# Minibinder substitutions against a Eubacterium callanderi sigma factor

The target is a sigma factor from Eubacterium callanderi, or possibly one domain of it.

Target sequence: MKDERYKLVEKWVQKAQEGDQKAKEMLLLSFKPLMLSMVQKYVYNPSDYEDAGQDACCAFLESVRDFDPEASVYFHVFIRLRL

Starting binder: SEEDEDRVFEAVKVVRQEANSQVFELGLSNISDDELVEISLAFVELGEEAIDFLREVVEEEGIDPASEEGIEKALEVFRGSRLGRIIERLRRRQ

Predicted starting complex, target first:
């Protein structure tokens, strides 16, 4: 049994891979809490937080670009491995 | 289009600004990675409504979304959703 949320995320990922900028925006903002948690966990100096947030966004968008919907893992699993 | 490209740029700007703000200190330090994924999935489920809310609260009103005022506004809009239930659980834990 699979949660419809997992399939909905993959639909948005596919749209983003096709160049849909609204899909990229939606994915970035939906996964913002995870990205901000990574910044707080791994960045020691608060003066670096803004740049680290930028780097996390870039890594996230690269992961969206690289995600293979035919892979055996769901997107949210794939992204946790890459961040 | 240029407006579409601005969407991604503005979203990145939001993440950068919130990375630099105190929102982290209230919400994220007590939340497991599994709970963060749940929040992200619940946010995707709400789609543009959740994005419009964040834009309205942060960009137009200047309200910190992790503040008492921001959390109350989120609950007003999303109380019946999975996101609303997650917010209520986290608030009780705080």

All structures and outcomes here are computed predictions, and none has been checked by experiment.

Mutant 1. Leu41→His changes a residue in the binder's second helix that rests against target Arg5 and Tyr6. The mutant ranks higher and becomes the best design so far. His41 contacts target Tyr6, Val9 and His76, a partly aromatic site that may suit its small, polar ring. The pose also shifts, giving binder Asp6 a salt bridge to target Lys22, so the gain may not be purely local.

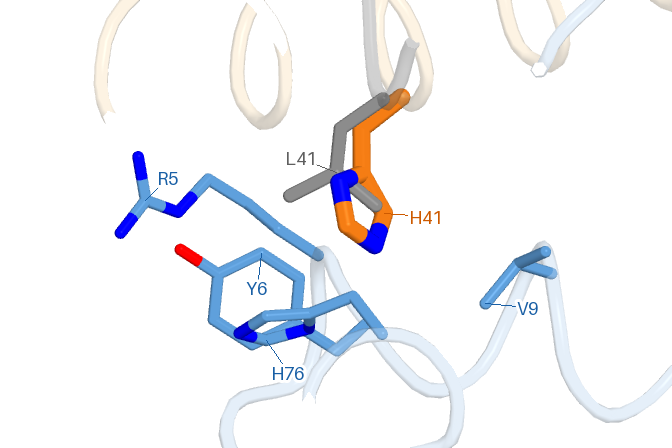
Leu41→His beside target Arg5, Tyr6, Val9 and His76, with the old side chain gray, the new one orange and target residues blue. The close-ups each come from a single predicted structure, whose polar contacts are dashed; some don't hold up in repeat predictions, and the text doesn't count them.

Mutant 2. Ser40→Tyr replaces a serine that hydrogen-bonds to the backbone of target Ser30 and lies against Phe31. Predicted binding is far weaker. The binder has no reliable pose, probably because this close approach leaves no room for a ring.

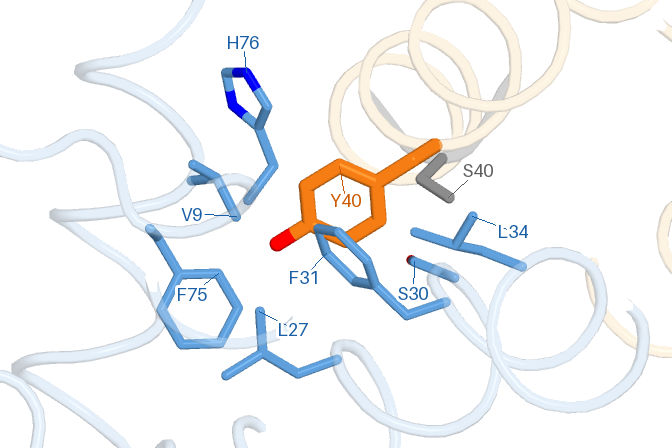
Ser40→Tyr, overlaid on the earlier pose, among target Leu27, Ser30, Phe31, Leu34 and His76.

Mutant 3. Lys13→Tyr/Leu28→Ile/Phe43→Leu alters a salt bridge to target Glu25, a loop contact with target Pro33, Leu36 and Ser37, and a contact with target Ser30, respectively. The ranking hardly moves, and the best design so far stands. Tyr13 trades the salt bridge for contact with target Leu29, Ile28 lets go of target Leu36, and Leu43 adds target Pro33. Gains and losses may cancel.

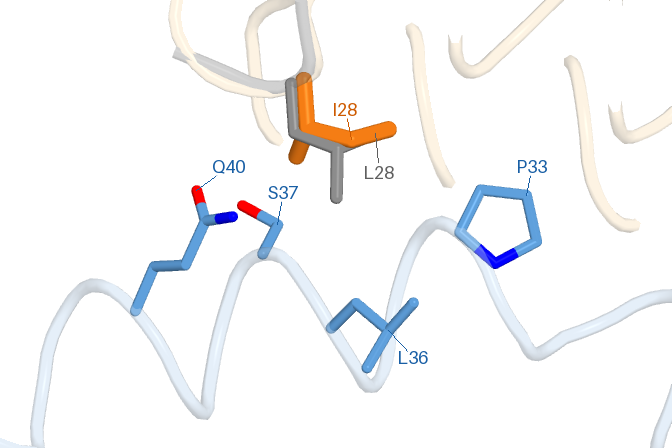
Leu28→Ile with target Pro33, Leu36, Ser37 and Gln40.

Mutant 4. In Asp6→Asn/Ser40→Asp/Gly47→Ser, the original residues pair with target Lys22, bond to the target Ser30 backbone and graze target Met26, respectively. This mutant ranks lower. Ser47 meets Met26, but Asn6 makes only a hydrogen bond to Lys22, and Asp40 loses the backbone bond. Burying a charge near target Phe31 could be costly, though the substitutions cannot be separated.

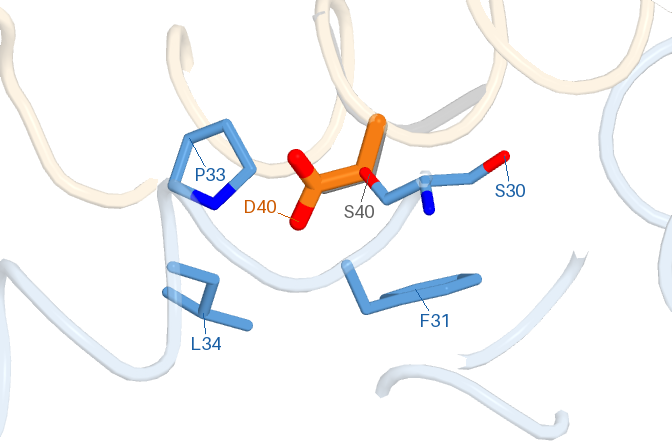
Ser40→Asp with target Ser30, Phe31, Pro33 and Leu34.

Mutant 5. Phe9→Val/Phe43→Gly/Val44→Leu changes residues touching, in turn, target Trp12 and Lys22, target Ser30, and the hydrophobic patch of target Leu8, Val9, Trp12 and Met26. Predicted binding is about the same, and nothing is carried forward. Binder Val9 keeps only Lys22, Gly43 scarcely reaches Ser30, and Leu44 shifts toward target Leu27 and Ser30. Neither ring appears essential in this combination.

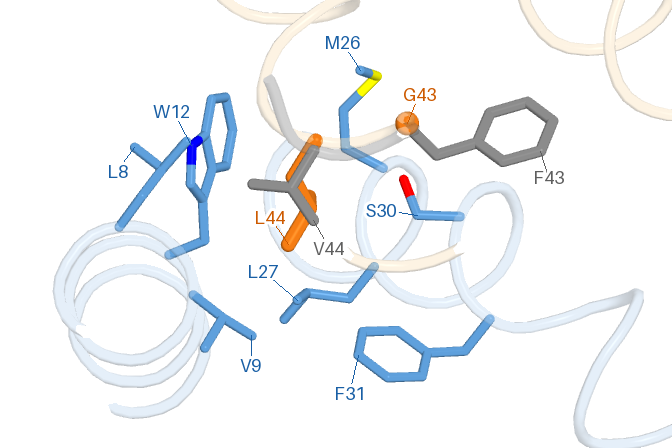
Val44→Leu and Phe43→Gly near target Val9, Trp12, Met26, Leu27 and Ser30.

Mutant 6. Lys13→Phe/Phe24→Glu/Gly47→Met replaces the partner of target Glu25, a ring lying on target Lys32, Pro33 and Leu36, and the glycine near target Met26. The mutant ranks level with the best design so far and is set aside. Glu24 makes little contact, while Phe13 covers target Glu25 and Leu29 and Met47 meets Met26. The new nonpolar contacts may offset the losses.

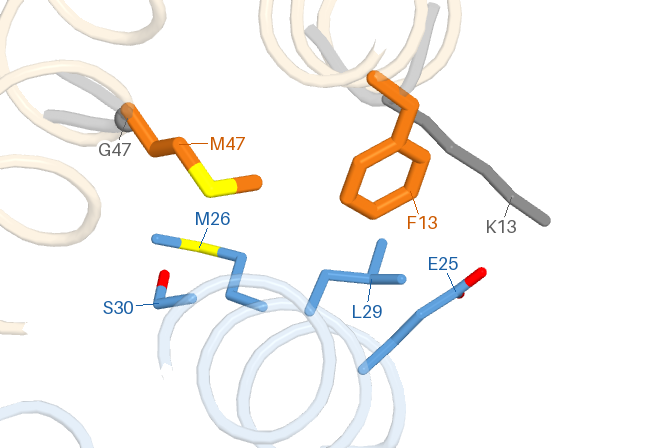
Lys13→Phe and Gly47→Met with target Glu25, Met26, Leu29 and Ser30.

Mutant 7. Val44→Leu, by itself, enlarges the residue on target Leu8, Val9, Trp12 and Met26. The ranking is essentially unchanged, so valine stays. Leucine touches the same residues, suggesting that the patch accepts either side chain.

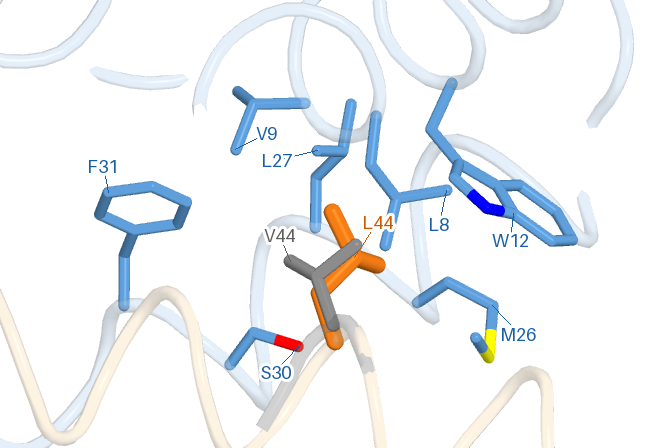
Val44→Leu with target Leu8, Val9, Trp12 and Met26.

Mutant 8. Asp6→Glu lengthens the acid paired with target Lys22. Predicted binding holds steady, and aspartate is retained. The salt bridge persists, presumably because the flexible lysine accommodates either length.

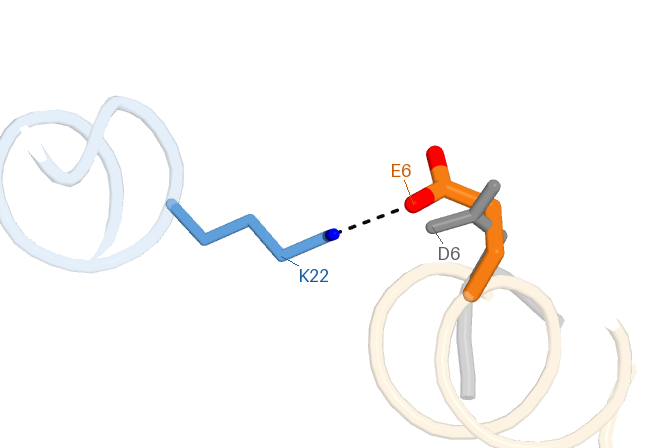
Asp6→Glu with target Lys22.

Mutant 9. Leu36→Ile/His41→Tyr/Phe43→Trp alters the residues on target Pro33 and Leu34, on target Tyr6, Val9 and His76, and on target Ser30, respectively. Predicted binding is weaker. Ile36 keeps its partners, Tyr41 adds hydrogen bonds to target His76, and Trp43 spreads onto target Leu29 and Pro33. However, binder Lys13 and Asn20 lose contacts, so the larger rings may displace the first helix.

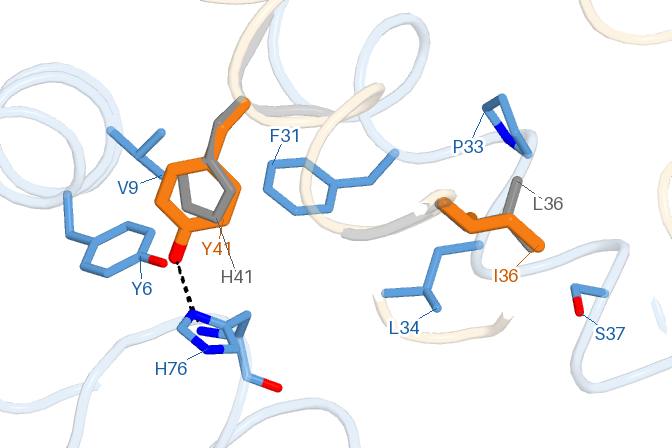
His41→Tyr and Leu36→Ile with target Tyr6, Val9, Phe31, Pro33, Leu34 and His76.

Mutant 10. Glu48→Phe replaces the salt-bridge partner of target Lys11. It ranks lower. Phe48 lies on target Leu8 and Trp12, while binder Glu45 loses Leu8. The added hydrophobic contact apparently does not repay the lost charge pair.

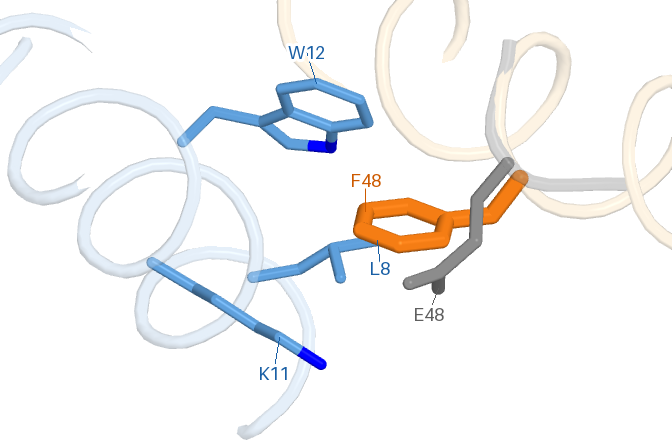
Glu48→Phe with target Leu8, Lys11 and Trp12.

Mutant 11. Asp33→Gln/Phe43→Asn/Val44→Leu changes an acid paired with target Lys41 and Arg80, the ring on target Ser30, and the valine on the hydrophobic patch. Predicted binding is far stronger, and this becomes the best design so far. Gln33 hydrogen-bonds to Arg80, Asn43 stays on Ser30, and the Leu44 backbone bonds to Ser30. Binder Phe9 and Ile51 also gain target Met26, suggesting closer seating. Val44→Leu alone was neutral, so the gain seems to need one or both of the other substitutions.

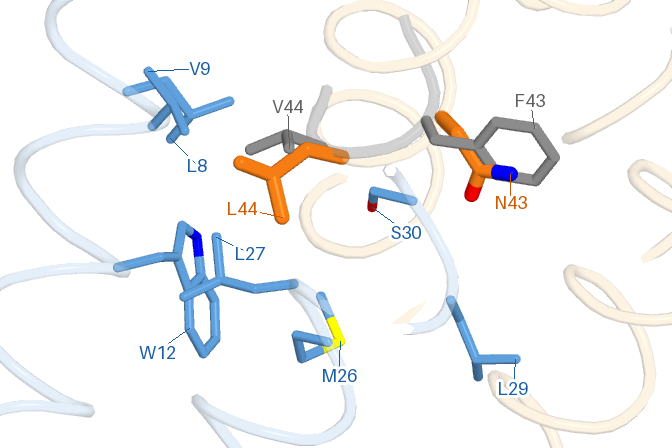
Val44→Leu and Phe43→Asn with target Leu8, Val9, Trp12, Met26 and Ser30.

Mutant 12. Leu36→Ile changes the branching of the binder residue on target Pro33 and Leu34. The mutant ranks lower. Its contacts are the same and do not explain the drop, although isoleucine is generally less favorable in a helix.

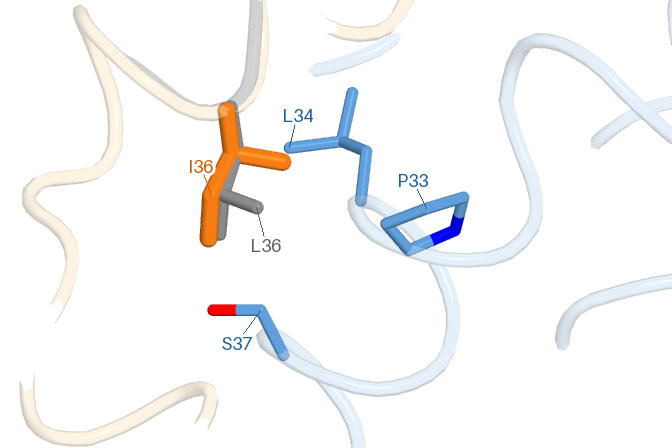
Leu36→Ile with target Pro33, Leu34 and Ser37.

Mutant 13. In Arg16→Asp/Asn43→Phe/Glu48→Leu, the arginine hydrogen-bonds to target Ser30 and the Met26 backbone, the asparagine touches Ser30, and the glutamate pairs with target Lys11. The ranking falls sharply. Asp16 touches only target Leu29, Phe43 remains on Ser30, and Leu48 exchanges the salt bridge for target Leu8 and Trp12. Binder Leu44 also loses its backbone bond. The combined loss of polar contacts is a likely cause.

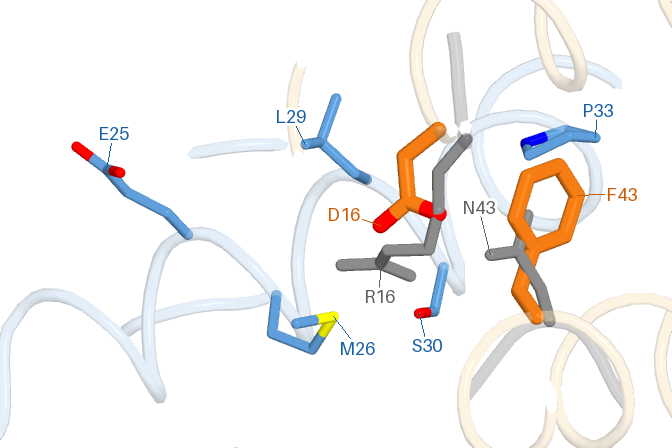
Arg16→Asp and Asn43→Phe with target Glu25, Met26, Leu29, Ser30 and Pro33.

Mutant 14. Arg16→Met/Gln33→Asp/Asn43→Phe replaces the same arginine and restores the starting residues facing target Arg80 and Ser30. Predicted binding is weaker. Met16 lies on target Met26 and Leu29 without hydrogen bonds, Asp33 regains its salt bridges, and Phe43 touches Ser30. Undoing much of mutant 11 could explain the drop without any cost from methionine.

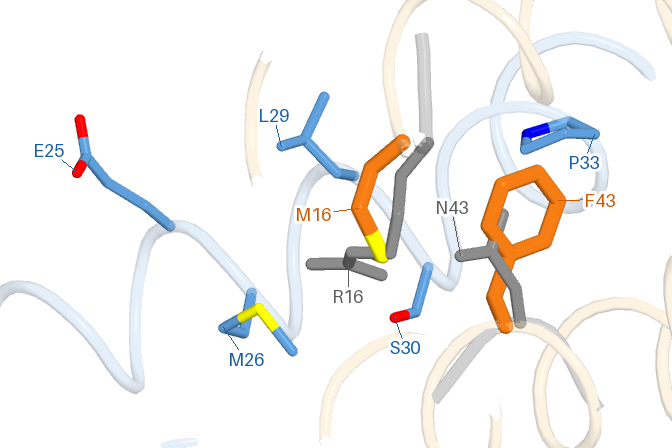
Arg16→Met and Asn43→Phe with target Glu25, Met26, Leu29, Ser30 and Pro33.

Mutant 15. Gln17→Trp/His41→Arg/Glu45→Trp changes residues that brush target Leu29, touch target Tyr6, Val9 and His76, and rest on target Leu8, respectively. This mutant ranks much lower. The tryptophans contact only Leu29 and Leu8. Arg41 hydrogen-bonds to Tyr6 but leaves His76 and approaches target Arg5, so charge repulsion may contribute.

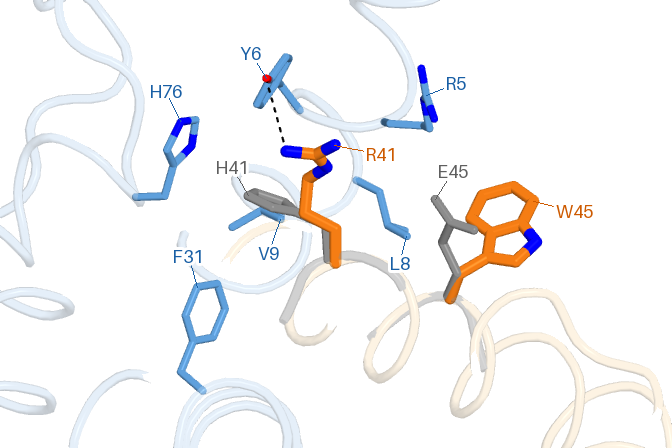
His41→Arg and Glu45→Trp with target Arg5, Tyr6, Leu8, Val9 and His76.

Mutant 16. Asn20→Phe/Leu28→Glu/Leu44→Val replaces an asparagine bonded to the target Leu29 backbone, the loop leucine on target Pro33, Leu36 and Ser37, and the leucine on the hydrophobic patch. Predicted binding weakens. Phe20 loses the bond and covers target Lys32, Pro33 and Leu36, perhaps displacing binder Phe24. Glu28 touches only target Gln40, and Val44 loses target Trp12 and the bond to Ser30. Any of these could matter.

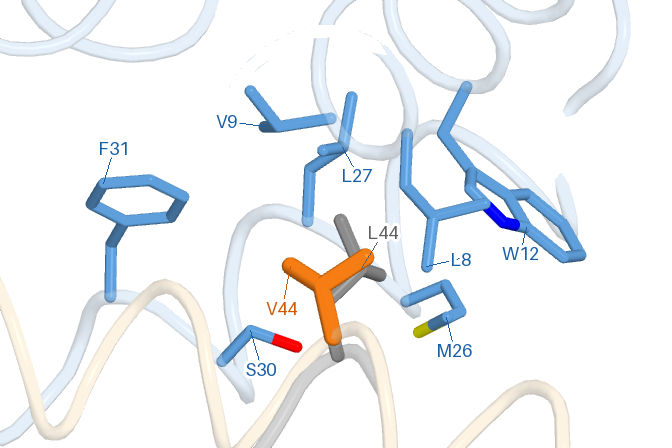
Leu44→Val with target Leu8, Val9, Trp12, Met26 and Ser30.

The best design overall is mutant 11, carrying Asp33→Gln/Leu41→His/Phe43→Asn/Val44→Leu. It ranks far above the start, and its interface is predicted with confidence.

Final binder: SEEDEDRVFEAVKVVRQEANSQVFELGLSNISQDELVEISHANLELGEEAIDFLREVVEEEGIDPASEEGIEKALEVFRGSRLGRIIERLRRRQ

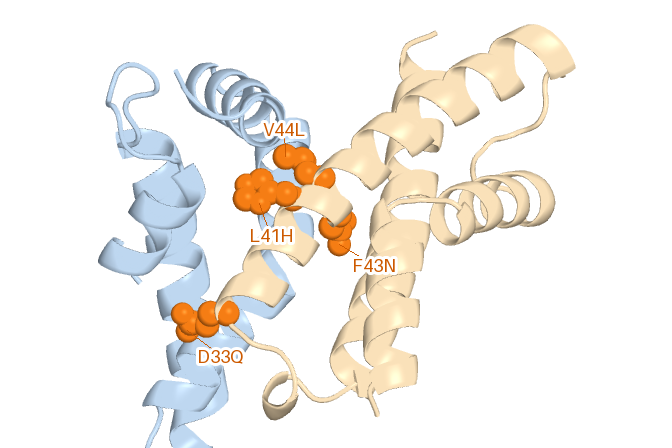
The final complex, with the target pale blue, the binder pale orange and the substituted side chains as orange spheres.

The predictions favor a binder that covers the target's hydrophobic patches while bonding to the backbone between them. Binder position 44 suits an aliphatic side chain on target Leu8, Val9, Trp12 and Met26, and position 36 prefers leucine to isoleucine on target Pro33 and Leu34. Near target Ser30, the favored design has a small serine at 40, with Arg16 and Asn20 supplying further hydrogen bonds. Histidine is favored at 41, beside target Tyr6 and His76. Gln33 and Asn43 are supported only in combination with Leu44.

At the edges, binder acids at 6, 34 and 48 pair with target Lys22, Arg80 and Lys11, respectively, and either acid serves at 6. The predictions argue against bulk at 40, a hydrophobic replacement for Glu48 and, less directly, a positive charge near target Arg5. Extra contacts alone do not reliably strengthen predicted binding.